# Nanobody recognition of a DUF3866 family protein

The target was a DUF3866 family protein from Promicromonosporaceae, possibly a single domain of it.

Target sequence: MITWRTATVVSHAKAWTGAQELNVKLHTPLPGRPDDPHATVRALAYTQLVGTPHPGDHVLLNVSALARGLGTGGYALVVGLGQDSVAGP

Starting nanobody, numbered sequentially along the chain: QVQLVETGGGLVQAGGSLRLSCAASGNIFSLDIMGWFRQAPGKQRELVAAIDSGGSTGYADSVKGRFTISRDNTKGSVYLQMNSLKPEDTAVYYCAAIELLPGPTLDLYWGRGTQVTVSS

This is the structural model for those sequences.
């Protein structure tokens, strides 16, 4: 099971020191949820890790906690920013 | 508290290989994600590879097929095997570790970095 996804940032939500909550649209379904292929999910971007992604940016997410329904409040974690989709067909 | 120490950087010819190691100490069993980031002079730091506690991996497109991340959860170590190195891979490579906390919080730990220089 692949726990990494690419997504496009839709909007910013709450922010606090060092962190920005995002709404992101997944490019492929969550593991175990093939019936929701275009899910908008909550993600966290920590500025010391990835800066602050903007609407329209492509991001790499770890979705392990979100897919399992465990852990840190159901957020995907932004781990990579930028041009993953443009690095090659 | 977690401390991270990178080793294995150095100077290598294009096409060569290096293996980076990152040793974690402290509360290592709570680390959910470990990975490697790199920063070339004048550029933003970028993800290279990451691995979660279940062994699932993610890679930057620029390194897929050439770099392999692995993790020893019992030692709290993470490794990066870098093959087919290119001058564009020249950067300071940083180990990172992430502990996910209850709610929308985390602890983020960085190593000091190790220089990788790939000559043409």

All structures and binding outcomes described here were computed, not measured.

## Trial 1: A50S

Ala50, in the binder's CDR2, packed against Trp4 on a target strand. Variant A50S had far lower predicted affinity than the starting design, which remained the current lead. No reliable bound structure emerged. A hydroxyl pressed against the indole ring may have shed its water without finding a replacement partner.

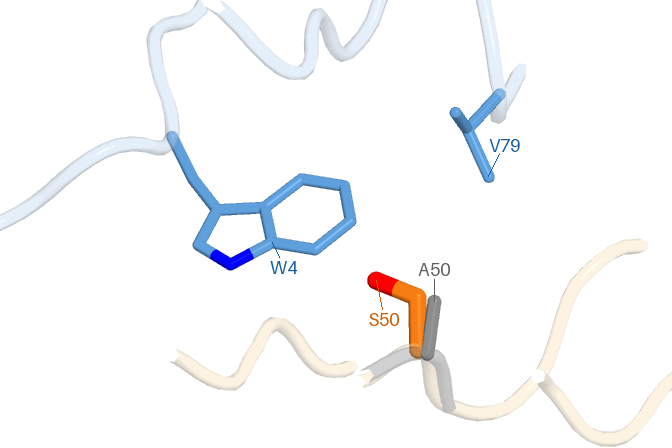
A50S overlaid on the earlier pose near target Trp4 and Val79, with the old side chain gray, the new one orange and target residues blue. In every panel, a dashed line is a polar contact in that particular model; the description keeps to bonds found in a majority of the models.

## Trial 2: I33H

Ile33, in CDR1, rested against the target's Asn62. The computed call for I33H was greatly weakened binding, and the mutation was dropped. The variant could not be placed with confidence. A flat, polar imidazole was probably a poor substitute for a branched aliphatic group.

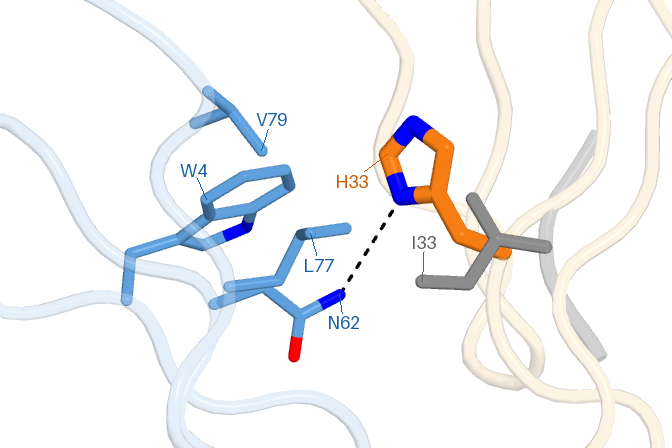
I33H with target Trp4, Asn62, Leu77 and Val79.

## Trial 3: I51M+G58R

Ile51 and Gly58, both in CDR2, only grazed target Trp4. Modelling of I51M+G58R indicated impaired binding, so neither mutation was kept. The binding mode was uncertain. A long, charged arginine may have crowded the space that glycine left open, but the methionine could also have been responsible.

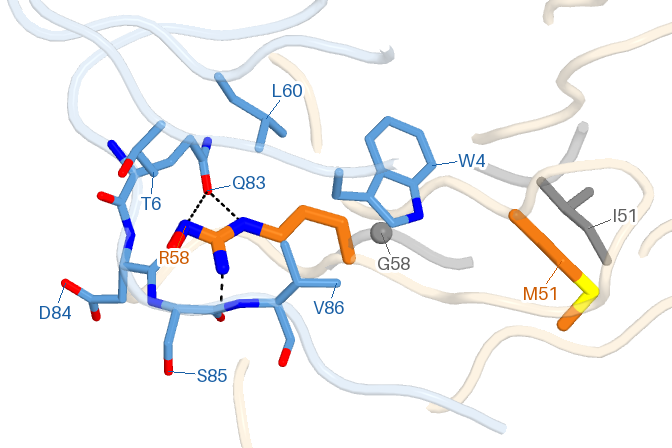
I51M+G58R with target Trp4, Leu60 and the stretch from Gln83 to Val86.

## Trial 4: L106I

Leu106, in CDR3, lay against Tyr46 on a target strand. L106I was predicted to make the nanobody a tighter binder, and the variant became the current lead. Isoleucine packed on the same tyrosine, so the contacts did not explain the gain. Its β-branch may have favored an extended loop conformation.

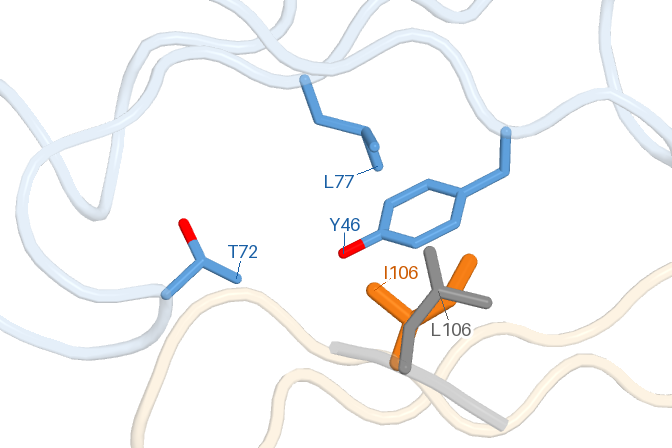
L106I with target Tyr46, Thr72 and Leu77.

## Trial 5: L108I

Leu108, in CDR3, packed against the target's helical residues Gln48 and Leu49. Variant L108I had a predicted affinity similar to that of the current lead and was not adopted. Isoleucine kept both partners, suggesting that either branching pattern could cover this patch.

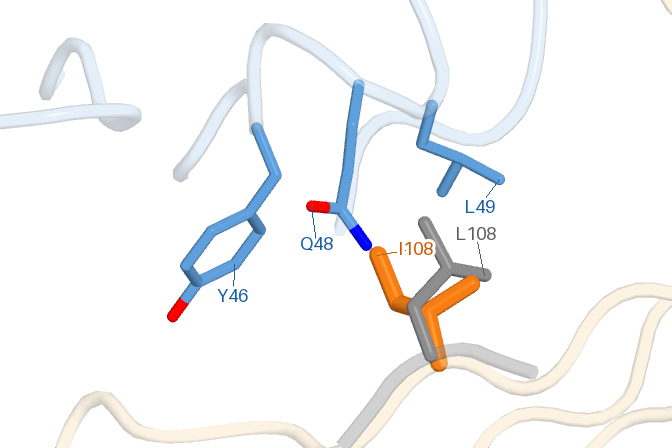
L108I with target Tyr46, Gln48 and Leu49.

## Trial 6: P104I

Pro104, in CDR3, contacted target Trp16 and Tyr75 and made a backbone hydrogen bond to Tyr46. The computed call for P104I was essentially unchanged binding, and proline stayed. Isoleucine preserved these interactions and reached target Leu44, but the binder's Thr105 lost its own backbone bond to Tyr46. The gain and loss may have offset each other.

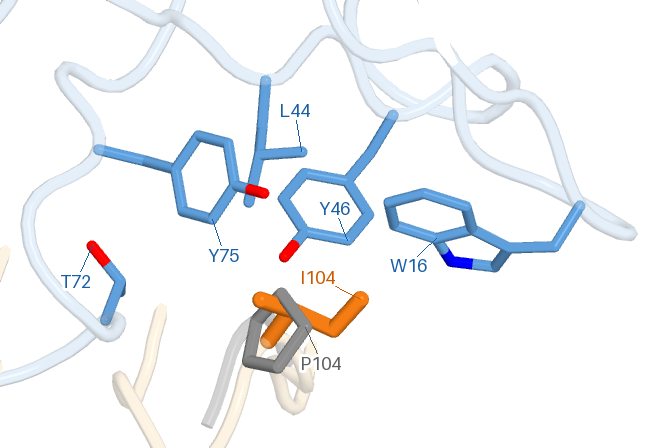
P104I with target Trp16, Leu44, Tyr46, Thr72 and Tyr75.

## Trial 7: G58P

The binder's Gly58 had only glancing contact with target Trp4 and Leu60. Modelling of G58P indicated improved binding, and the mutation joined L106I in the current lead. Proline packed on both residues and the pose shifted, bringing the binder's Ile33 and Asp52 against Trp4, with Asp52 also hydrogen-bonding to it. The compact ring probably filled a hydrophobic gap while stiffening the backbone.

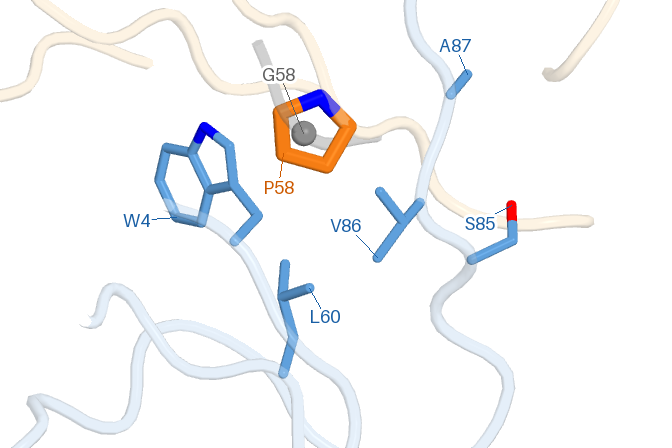
G58P with target Trp4, Leu60, Ser85, Val86 and Ala87.

## Trial 8: D52N+L101Q

Asp52, in CDR2, hydrogen-bonded to target Thr3 and Trp4 and packed on the latter, while Leu101, in CDR3, had no persistent partner. D52N+L101Q was expected to make a far looser binder and was discarded. No dependable pose was found. Exchanging a carboxylate for an amide could have upset the hydrogen bonds, although an effect of glutamine on CDR3 could not be excluded.

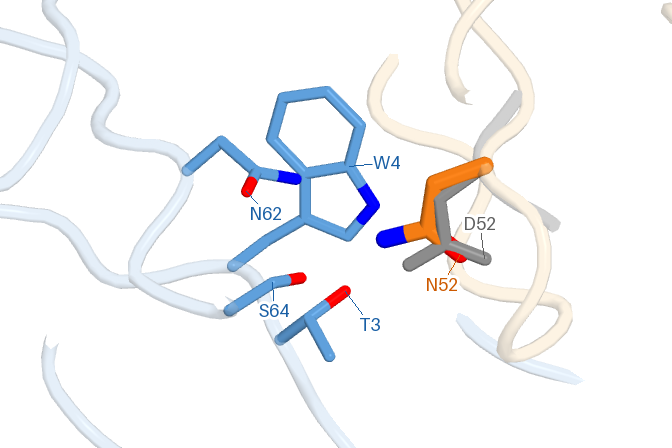
D52N overlaid on the earlier pose near target Thr3, Trp4, Asn62 and Ser64.

## Trial 9: L108T

The binder's Leu108 still covered target Gln48 and Leu49. Variant L108T had lower predicted affinity than the current lead and was set aside. Threonine merely brushed Leu49. Since isoleucine had been tolerated, the likely fault was a shorter, more polar side chain rather than β-branching.

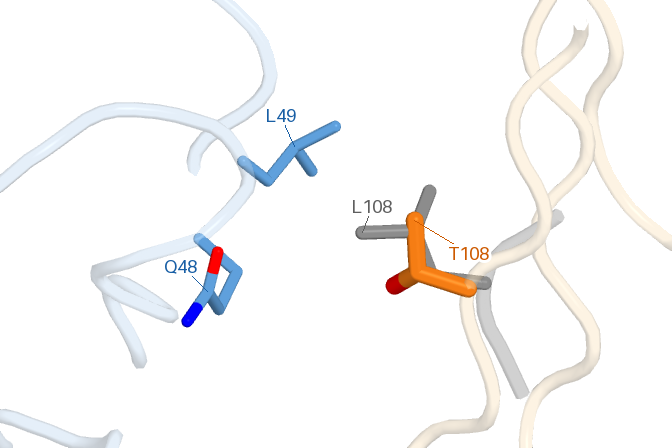
L108T with target Gln48 and Leu49.

## Trial 10: T57G

Thr57, in CDR2, lightly touched target Ala87 and Gly88. The computed call for T57G was about the same binding, leaving the current lead in place. Glycine made slight contact with target Met1 and Trp4 instead. The threonine side chain apparently offered little net benefit.

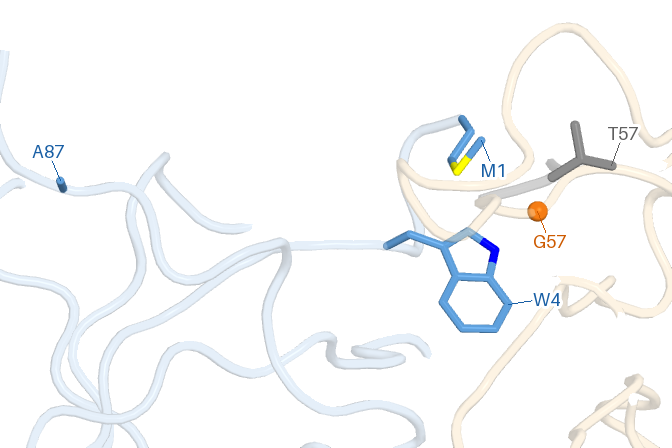
T57G with target Met1, Trp4 and Ala87.

## Trial 11: Y59S+L108R

Tyr59, in CDR2, skimmed target Ser85 and Ala87, and Leu108 sat on target Gln48 and Leu49. Modelling of Y59S+L108R indicated severely impaired binding, and the pair was rejected. The complex had no well-defined arrangement. A charge on the leucine patch was a plausible cause, but this trial could not separate it from the loss of the aromatic ring.

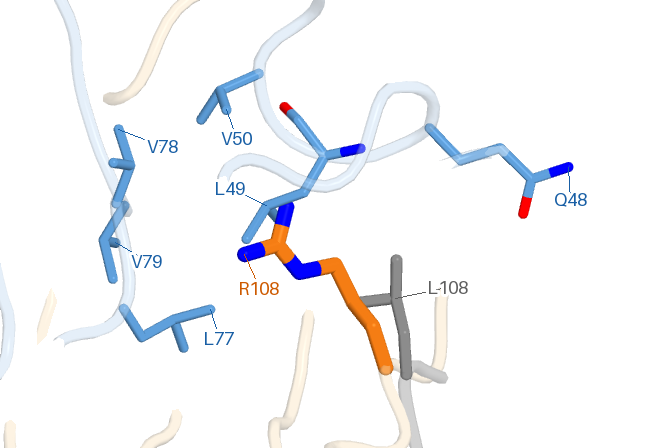
L108R overlaid on the earlier pose near target Gln48, Leu49, Val50 and Leu77 to Val79.

## Trial 12: T57A

The binder's Thr57 remained in marginal contact with target Ala87 and Gly88. T57A was predicted to make a tighter binder and was carried into the current lead. Alanine only grazed those residues and Trp4, but the neighboring Pro58 now packed on target Val86. A methyl group may have allowed a closer approach than threonine without the flexibility of glycine.

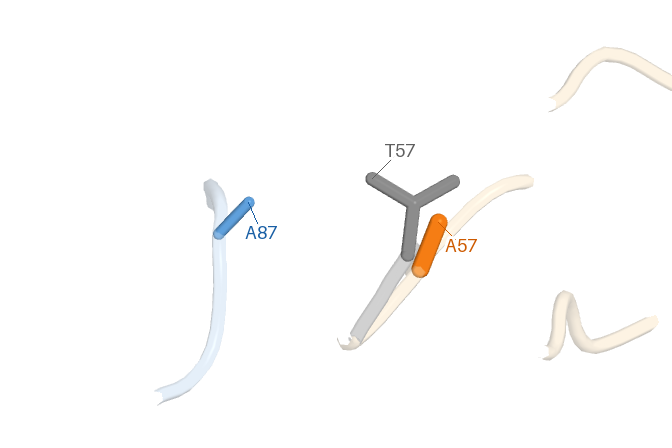
T57A with target Ala87.

## Trial 13: A57Y+P104I

The binder's Ala57 lay loosely against target Trp4, Ala87 and Gly88, while Pro104 packed on target Tyr75 and bonded through its backbone to Tyr46. Variant A57Y+P104I had far lower predicted affinity than the current lead and went no further. It yielded no trustworthy pose. Because P104I alone had been neutral in an earlier design, suspicion fell on the bulky tyrosine, which was never tried alone.

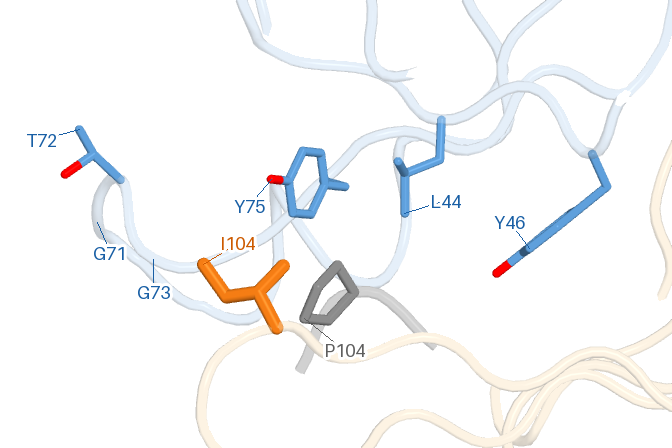
P104I with target Leu44, Tyr46, Gly71 to Gly73 and Tyr75.

## Trial 14: S56G

Ser56, in CDR2, made a backbone hydrogen bond to target Trp4. The computed call for S56G was little change in binding, and serine was retained. Glycine kept the bond, although the binder's Pro58 lost its packing on target Val86. Position 56 seemed to contribute mainly through its backbone.

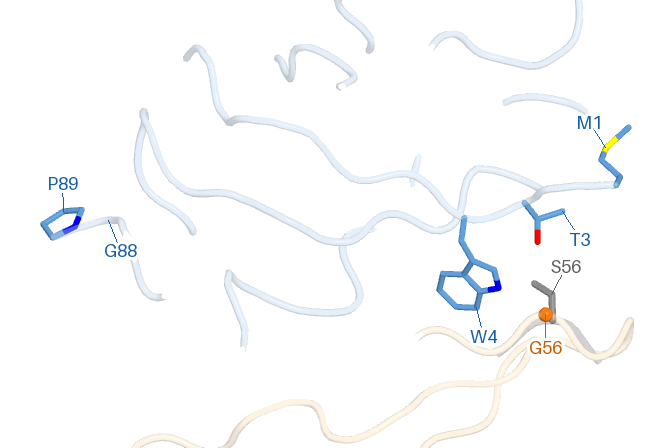
S56G with target Met1, Thr3, Trp4, Gly88 and Pro89.

## Trial 15: P102L

Pro102, in CDR3, just reached target Gly71. Modelling of P102L indicated practically unaltered binding, so the current lead stood. Leucine found no lasting partner, while the binder's Pro104 gained contact with target Leu44. The added hydrophobic surface probably stayed exposed to solvent.

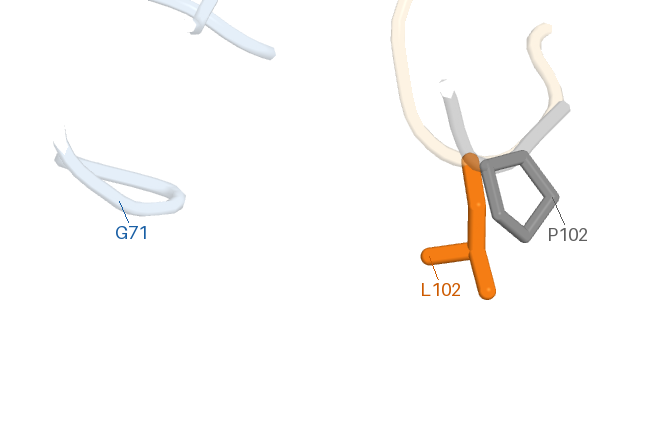
P102L with target Gly71.

## Trial 16: P102H

The binder's Pro102, at the fringe of target Gly71, was next changed to histidine. P102H was expected to bind neither tighter nor looser than the current lead and was not taken forward. Histidine made no stable contact, and the binder's Thr105 lost its backbone bond to target Tyr46. Neither that bond nor the proline appeared essential.

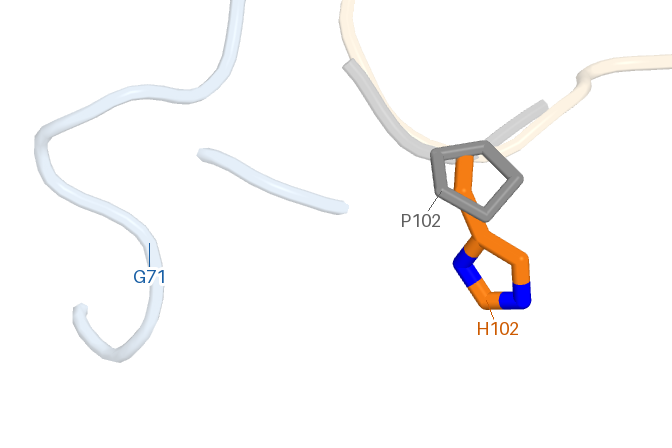
P102H with target Gly71.

## Trial 17: L108R

The binder's Leu108, packed on target Gln48 and Leu49, was replaced by arginine on its own. Variant L108R had far lower predicted affinity, and leucine was kept. Arginine left both residues and lay against target Tyr46. Together with the isoleucine and threonine results, this suggested that the helical patch needed a medium-sized hydrophobic cover, and that arginine could have accounted for the loss in trial 11.

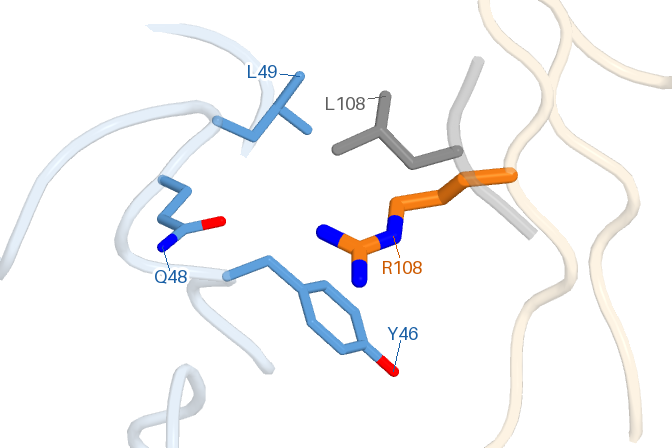
L108R with target Tyr46, Gln48 and Leu49.

## Trial 18: D52E+Y59F

The binder's Asp52 hydrogen-bonded to target Thr3 and packed on Trp4, and its Tyr59 rested on target Ala87. The computed call for D52E+Y59F was greatly weakened binding, and neither mutation survived. Glutamate kept the aspartate's contacts, but phenylalanine had no consistent partner and the binder's Pro58 lost target Val86. The longer acid or the missing hydroxyl may have unseated this edge of CDR2.

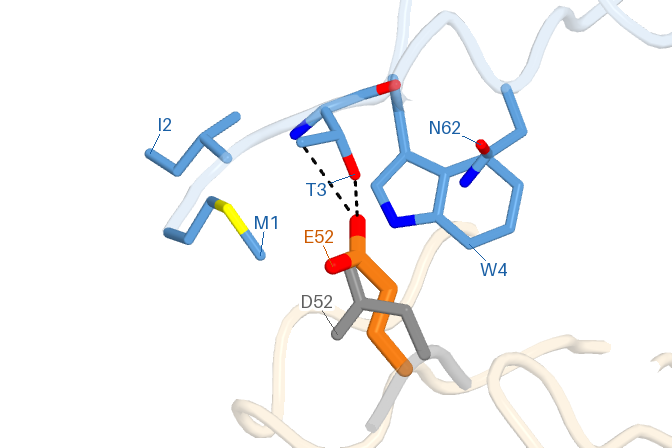
D52E with target Met1, Ile2, Thr3, Trp4 and Asn62.

## Trial 19: P102S+P104G

In CDR3, Pro102 grazed target Gly71, while Pro104 packed on target Tyr75 and made its backbone bond to Tyr46. Modelling of P102S+P104G indicated improved binding, and the variant became the current lead. Serine lightly touched target Thr72. Glycine kept the Tyr46 bond but gave up Tyr75, and the binder's Thr105 lost its bond to Tyr46. These contacts did not account for the gain. Removing both prolines may have let the loop relax, but neither mutation could be credited alone.

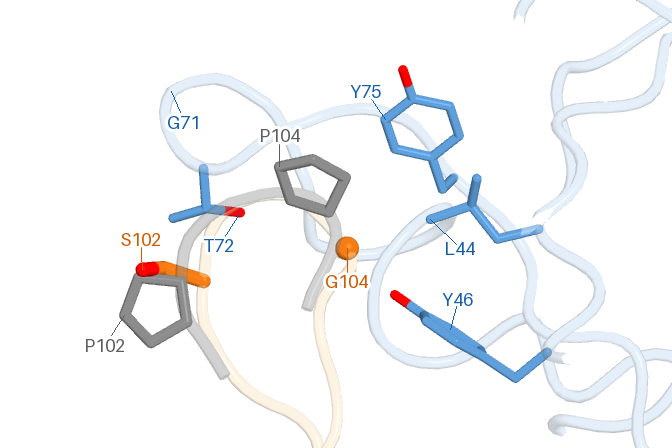
P102S+P104G with target Leu44, Tyr46, Gly71, Thr72 and Tyr75.

## The final design

The best design overall carried T57A+G58P+P102S+P104G+L106I. It was predicted to bind far better than the starting nanobody, with moderate confidence in the modelled interface.

Final sequence: QVQLVETGGGLVQAGGSLRLSCAASGNIFSLDIMGWFRQAPGKQRELVAAIDSGGSAPYADSVKGRFTISRDNTKGSVYLQMNSLKPEDTAVYYCAAIELLSGGTIDLYWGRGTQVTVSS

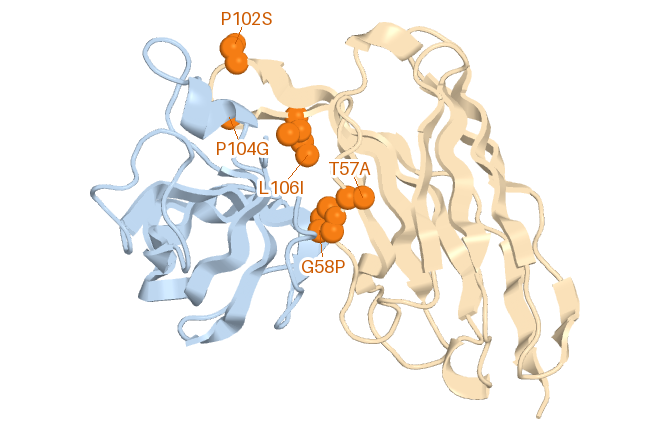
The final complex, with the target pale blue, the binder pale orange and side chains that differ from the start as orange spheres.

## What the predictions favored

Around target Trp4, the predictions favored close nonpolar packing from the binder's Ile33, Ala50 and Pro58, with the proline also covering Leu60. Asp52 supplied hydrogen bonds to target Thr3 and Trp4, and position 56 added one from its backbone. Alanine was the best residue tried at 57.

At target Tyr46, they favored isoleucine at binder position 106 and a backbone hydrogen bond from 104, where glycine served well alongside Ser102. The target's Gln48 and Leu49 called for leucine or isoleucine at 108. The binder's Phe37, Ile98 and Trp110 also enclosed Leu49, while its Leu47 covered target Val79 and Gly80, though none of these was varied.

The clearest things to avoid were polar or charged replacements at the packing positions: serine at 50, histidine at 33, and threonine or arginine at 108. Changes to Asp52 or Tyr59, and large residues at 57 or 58, also fared badly, but only in combinations, so those warnings were less certain.